# Nanobody variants against a STAS/SEC14 domain-containing protein

The target was a STAS/SEC14 domain-containing protein from Flavobacteriaceae.

Target sequence: MEFEKSKYSKILNYYKIEKPFGNFYLCEHFFIAELSEGIHFDWKMIENVSVDLIDYYGNKTSLGYISNRINSYSIDPHFWNKIDKKYGIFTNSAIVYYNEMMYMNATLEKQFSNINIKRCISLEEAINWVLEKETNK

Starting nanobody, numbered sequentially along the chain: QVQLVESGGGVVQPGRSLRLSCAASGFTFTTGAMGWYRQAPGKQRELVAYIYLGLDFTRYADSVKGRFTISRDNSKNTMYLQMNSLKPEDTAVYYCARHAVPAPGDFYWGQGTQVTVSS

All the structures and binding effects that follow were predicted by computer, and none was measured.

## The CDR loops around target Glu28, His29 and Tyr56

Our first trial made two mutations in the binder, Ala33 to Ser in CDR1 and Ala103 to Arg in CDR3. Together they were predicted to boost binding greatly. The starting design could not be docked with confidence, but now Ser33 offered a hydrogen bond to target Glu28, and Arg103 lay against target Tyr56. Either could have helped to seat the nanobody. This variant became the reference, the running best against which we compare the next trial.

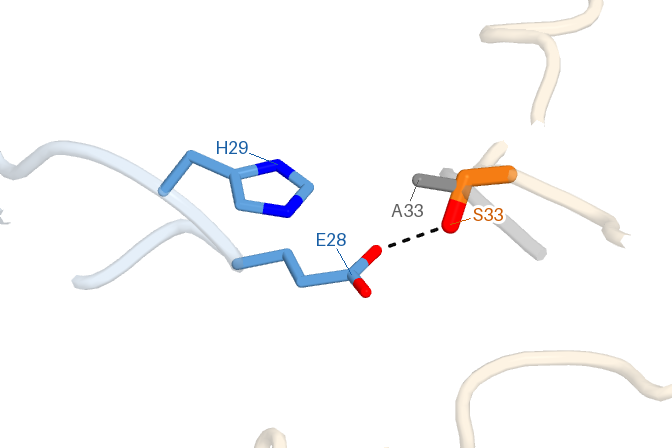
Ala33 to Ser, with the old side chain in gray, the new one in orange, and target Glu28 and His29 in blue. Each close-up shows one of several predicted models, with close polar atoms joined by dashes; some don't hold up in repeat predictions, and the text doesn't count them.

The second trial changed Tyr50 to Thr and Tyr52 to Thr in CDR2, and it underperformed badly in silico. In the reference, both rings rested on target His29, and Tyr52 also hydrogen-bonded to it and touched target Leu12 and Leu131. With threonines, no reliable pose emerged, probably because they were too short to fill that space.

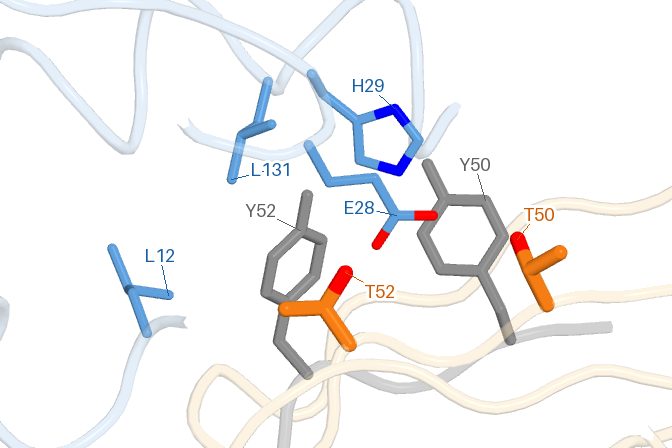
Tyr50 to Thr and Tyr52 to Thr beside target Leu12, Glu28, His29 and Leu131.

What about Tyr52 to Ser alone? That was predicted to be severely damaging, and the binder's placement was again uncertain. Serine kept a hydroxyl but lacked the ring, which suggests that this position needed the tyrosine's reach and its hydrophobic surface against the two target leucines.

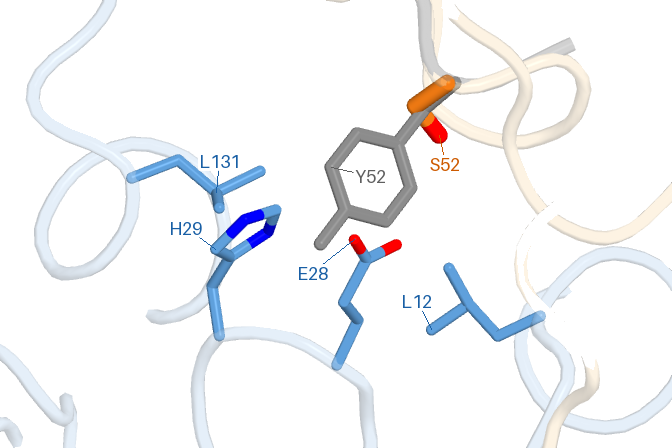
Tyr52 to Ser, laid onto the reference pose, with target Leu12, Glu28, His29 and Leu131.

Next came Tyr52 to Val with Pro104 to Trp in CDR3, a pair predicted to diminish binding sharply. No convincing complex formed. Valine was hydrophobic but could not hydrogen-bond to target His29, while tryptophan added bulk where proline had nestled against target Tyr56 and Tyr57. We cannot divide the blame between them.

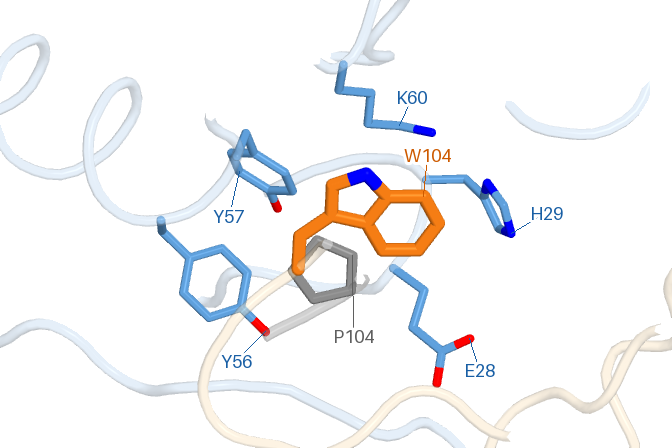
Pro104 to Trp near target Glu28, His29, Tyr56, Tyr57 and Lys60.

The fifth trial, Pro104 to Arg, underperformed the reference in silico. Arginine stayed against target Tyr56 and made both a salt bridge to target Asp55 and a hydrogen bond to its backbone. Binder Tyr50 even gained a hydrogen bond to target Glu28. But the contact with target Tyr57 was gone, and the new polar links apparently did not repay the loss of proline's fit or stiffness.

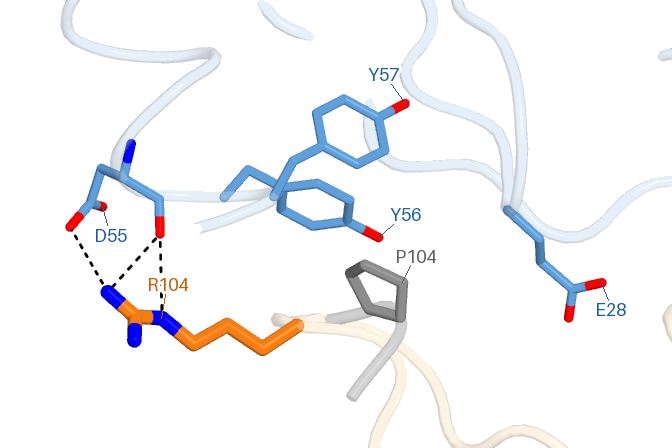
Pro104 to Arg with target Glu28, Asp55, Tyr56 and Tyr57.

Staying in CDR3, we come to His99 to Arg with Arg103 to Gly, which was predicted to be advantageous. Arg99 lay against target Glu28, as the histidine had, and Gly103 only grazed target Tyr56. Meanwhile, binder Ser33 added a hydrogen bond from its backbone to Glu28. A positive charge beside that acid may have helped, as may a more flexible loop, but neither mutation was tested alone. Both went into the new reference.

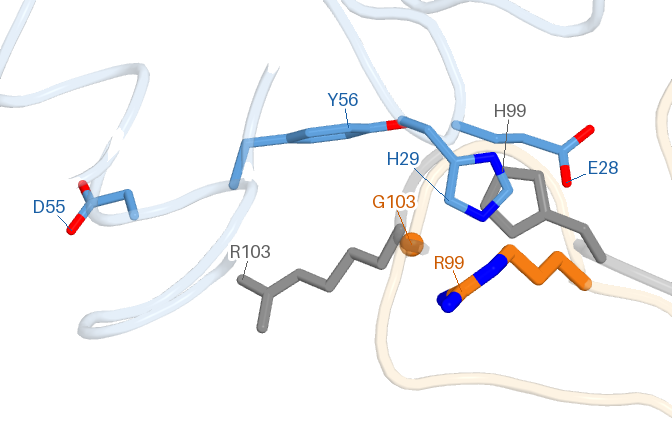
His99 to Arg and Arg103 to Gly with target Glu28, His29, Asp55 and Tyr56.

## The surface spanning target Ile11, His29 and Leu131

The seventh trial combined Leu55 to Ile in CDR2 with Pro102 to Tyr in CDR3. It was predicted to be tolerated, with essentially no change. Isoleucine preserved leucine's hydrophobic contacts with target Tyr8 and Ile11. Pro102 had leaned on target Tyr15, whereas the tyrosine merely brushed target Tyr56. New hydrogen bonds ran from binder Tyr50 and Arg59 to target Glu134, and from binder Tyr60 to target Asn136, but brought no net gain, so the reference stayed.

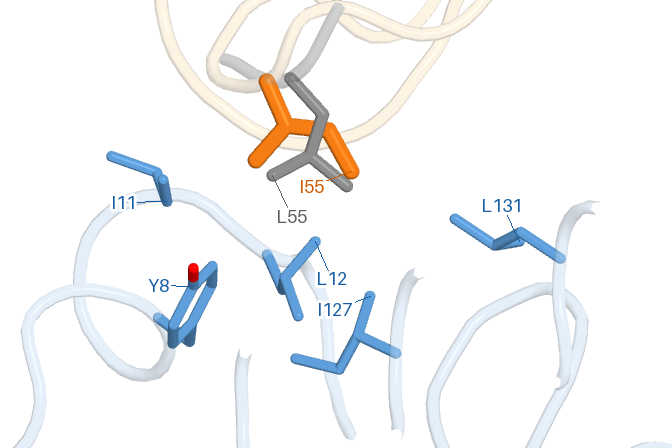
Leu55 to Ile among target Tyr8, Ile11, Leu12, Ile127 and Leu131.

Then came Tyr50 to Trp, which was predicted to be highly damaging. The tyrosine had sat against target His29, but tryptophan hardly reached either His29 or its neighbour Glu28, and binder Tyr52 lost its contact with target Leu12. The larger ring seems to have fitted poorly and disturbed the packing next door.

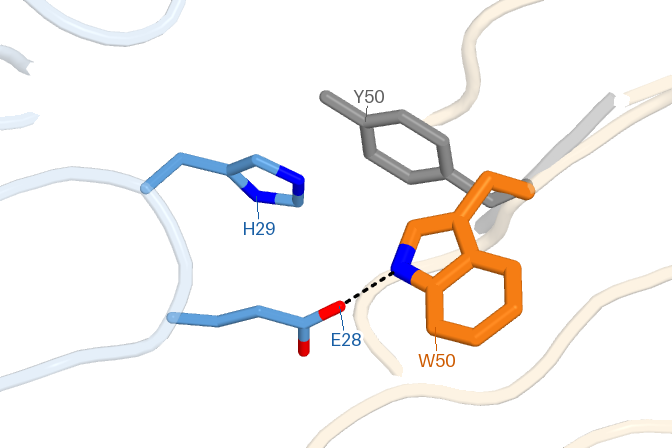
Tyr50 to Trp beside target Glu28 and His29.

The ninth trial paired Thr31 to Gly in CDR1 with Pro102 to Gly, and underperformed by a wide margin in silico. It removed the side chains that had met target Ile11 and Tyr15, respectively, and left no dependable pose. Lost packing and looser loops were both plausible causes, at either position.

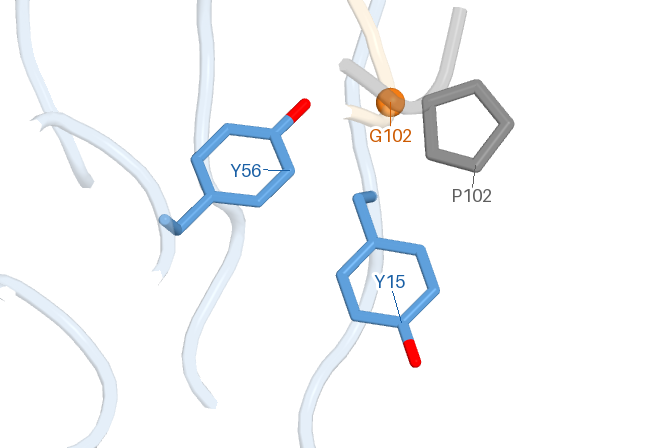
Pro102 to Gly with target Tyr15 and Tyr56.

Thr30 to Asp, also in CDR1, was predicted to be tolerated, leaving binding about level. Both side chains only skimmed target Ile11, so the new charge probably sat mostly in solvent. The backbone of binder Gly103 picked up a hydrogen bond to target Tyr56 without evident benefit, and the mutation was not carried forward.

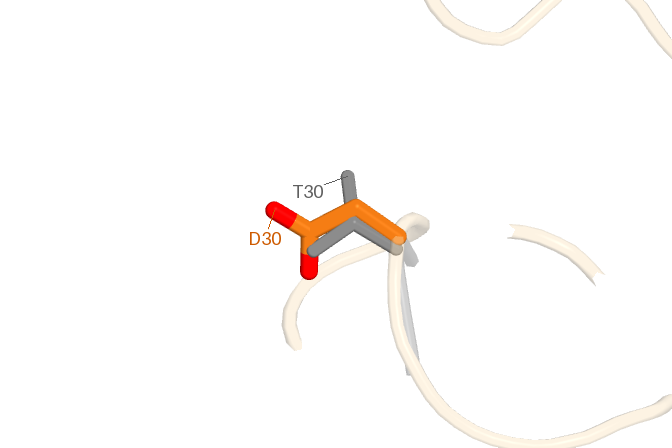
Thr30 to Asp, with no target residue near enough to be drawn.

Back in CDR2, Tyr50 to Gly was predicted to diminish binding drastically. With the ring taken away from target His29, the nanobody had no well-defined placement. Put this beside the tryptophan result, and we can infer that position 50 was sensitive to size in both directions.

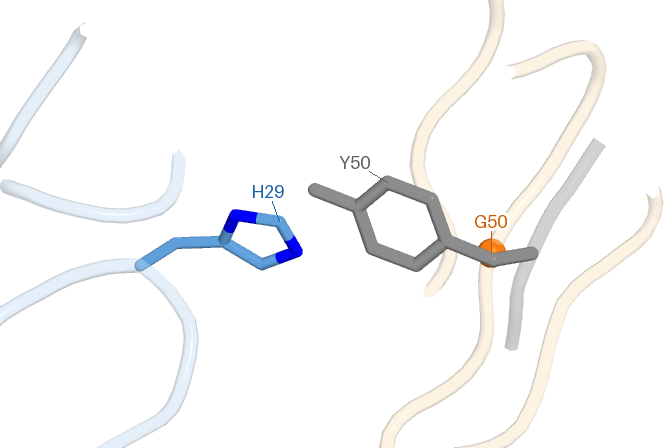
Tyr50 to Gly next to target His29.

The twelfth trial was Gly54 to Ser, in the same loop, and it heavily underperformed in silico. Glycine had made only glancing contact with target Ile11, so lost contacts do not explain why the pose became uncertain. Perhaps there was no room for a side chain, or the turn needed backbone angles that glycine adopts most easily.

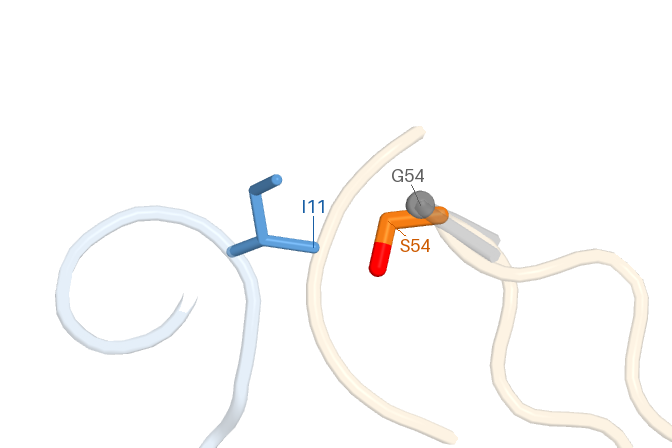
Gly54 to Ser next to target Ile11.

A little further along CDR2, Phe57 to Glu was predicted to be very damaging. The phenylalanine had covered Leu131 on a target helix, and the variant gave no trustworthy complex. A carboxylate prefers water and was presumably a poor partner for that leucine.

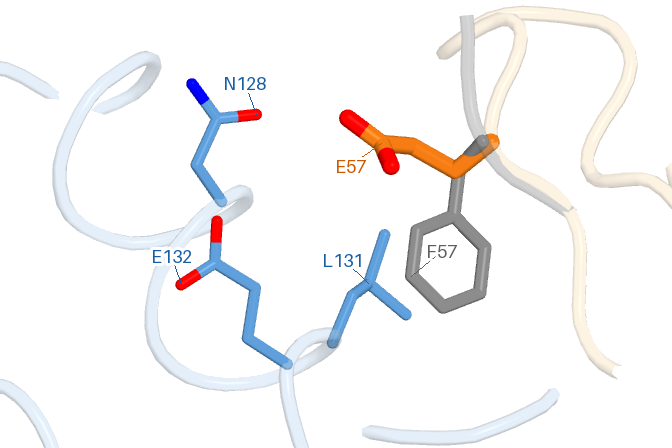
Phe57 to Glu, laid onto the reference pose, with target Asn128, Leu131 and Glu132.

## The target's Asn13 and Glu28 loops and nearby helices

The fourteenth trial, Val101 to Ser in CDR3, outperformed the reference in silico. Valine had rested on target Asn13, while serine only just touched target Tyr56, so we need to look at its neighbours. Binder Arg99 gained a hydrogen bond to the backbone of target Glu28, and the Gly103 backbone gained one to Tyr56, although binder Pro104 lost its packing there. Binder Pro102 now lay against target Asn13, Tyr14, Cys27, Glu28 and Tyr56. The smaller, polar residue may have let the whole loop settle differently. This variant became the reference.

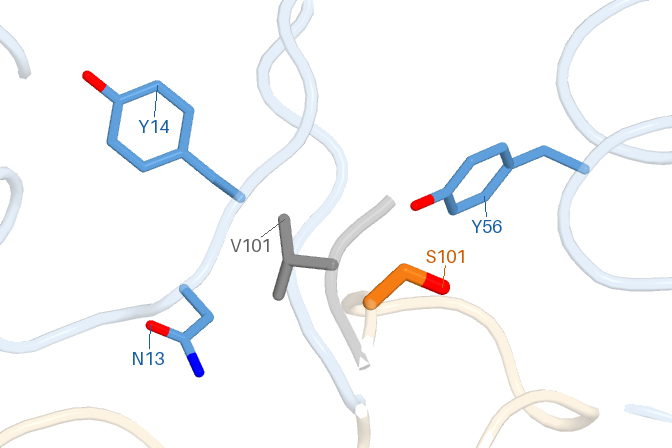
Val101 to Ser with target Asn13, Tyr14 and Tyr56.

On that background, Tyr52 to Ser with Asp56 to Leu, both in CDR2, was predicted to diminish binding steeply. The nanobody could no longer be placed reliably. Its Asp56 had had no consistent partner on the target, and recall that Tyr52 to Ser had been enough to do this earlier. Losing the ring against target Leu12, His29 and Leu131 was therefore the likelier cause.

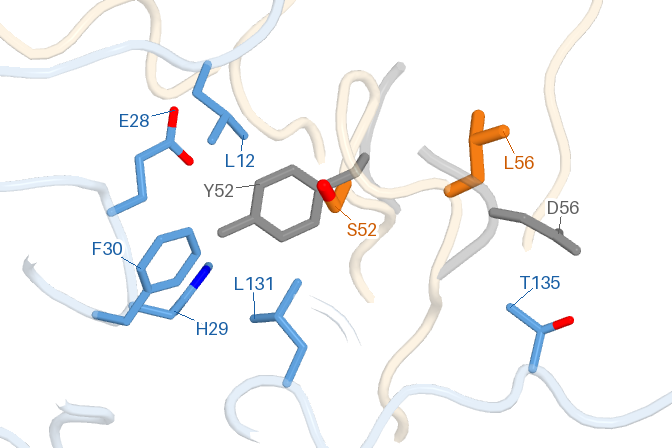
Tyr52 to Ser and Asp56 to Leu, laid onto the reference pose, with target Leu12, Glu28, His29, Phe30, Leu131 and Thr135.

The next trial joined Ser33 to Leu in CDR1 with Arg59 to Phe in CDR2, and was predicted to be strongly damaging. Ser33 had hydrogen-bonded to target Glu28, and Arg59 to the backbone of target Leu131. Neither hydrophobic side chain could supply such a bond, which may be why no clear pose remained, though their separate effects are unknown.

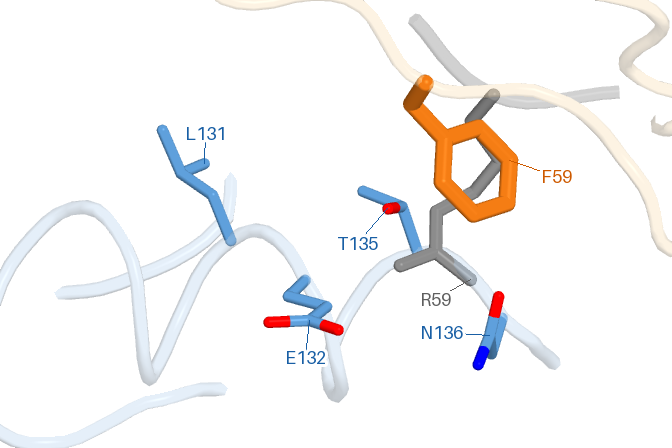
Arg59 to Phe near target Leu131, Glu132, Thr135 and Asn136.

Thr31 to Glu together with Gly54 to Gln greatly underperformed in silico. Both original residues had sat by target Ile11, the threonine closely and the glycine loosely, and the longer replacements yielded no credible docking. Crowding was one possibility, and since even serine had fared badly at position 54, the glutamine alone might have sufficed.

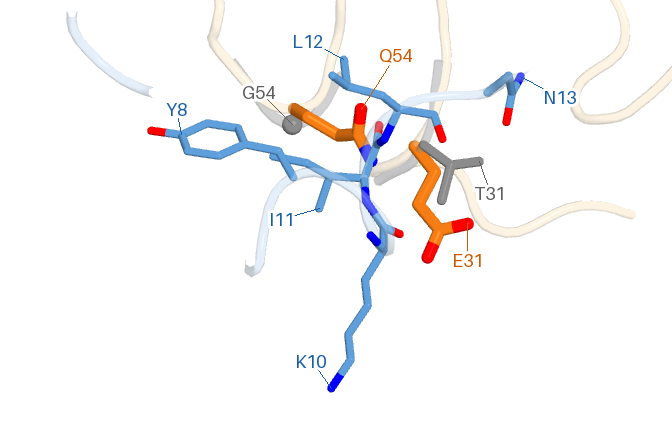
Thr31 to Glu and Gly54 to Gln, laid onto the reference pose, with target Tyr8, Lys10, Ile11, Leu12 and Asn13.

The eighteenth trial made Thr31 to Arg and Pro102 to Met, and binding was predicted to diminish by a large margin. Where threonine had touched just target Ile11, arginine lay along target Lys10, Ile11 and Leu12, and hydrogen-bonded to Asn13 and the backbones of Ser9, Lys10 and Leu12. Methionine, however, kept none of proline's contacts, and binder Arg99 lost its bond to the backbone of target Glu28. The losses in CDR3 may have outweighed the added contacts in CDR1, although the arginine could have carried its own cost.

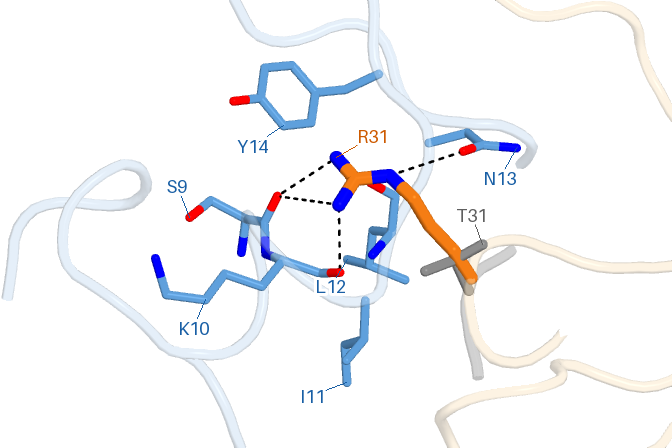
Thr31 to Arg alongside target Ser9, Lys10, Ile11, Leu12, Asn13 and Tyr14.

## The whole interface

The best design overall was the reference from the fourteenth trial, which far outperformed the start in silico. Relative to the start, it carried Ala33 to Ser, His99 to Arg, Val101 to Ser and Ala103 to Gly.

Its sequence: QVQLVESGGGVVQPGRSLRLSCAASGFTFTTGSMGWYRQAPGKQRELVAYIYLGLDFTRYADSVKGRFTISRDNSKNTMYLQMNSLKPEDTAVYYCARRASPGPGDFYWGQGTQVTVSS

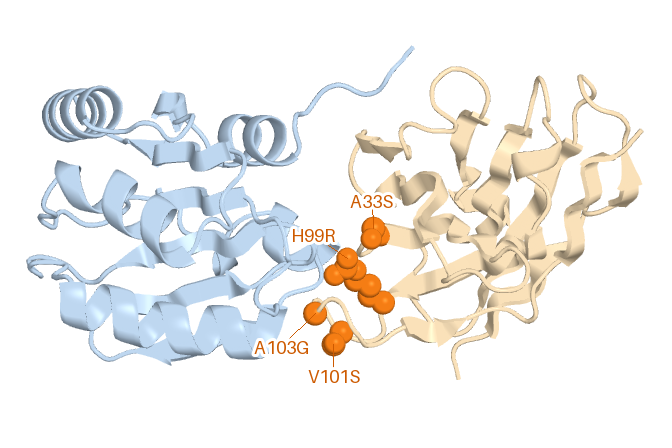
The final complex, with the target in pale blue, the binder in pale orange, and the side chains that differ from the start as orange spheres.

So what did this target want from a binder? In CDR2, the predictions favored aromatic rings: Tyr50 on target His29, Tyr52 bridging target Leu12, His29 and Leu131, and Phe57 on Leu131. They also favored glycine at 54, and accepted leucine or isoleucine at 55 against target Tyr8 and Ile11.

Around target Glu28, they favored designs with the hydrogen-bond donors Ser33 and Arg99. The best design also had Arg59 bonded to the backbone of target Leu131, and held target Ile11 through the Thr31 side chain and the Gly32 backbone, though none of these was tested singly. In CDR3, the preference was for a compact run of Ser101, Pro102, Gly103 and Pro104, fitted against the target's loops and its Tyr56 and Tyr57.

The predictions argued against shrinking either CDR2 tyrosine, enlarging Tyr50, adding a side chain at 54, putting an acid at 57, or making 33 and 59 hydrophobic together. Nor did they reward extra polar contacts that came at the expense of a well-packed proline.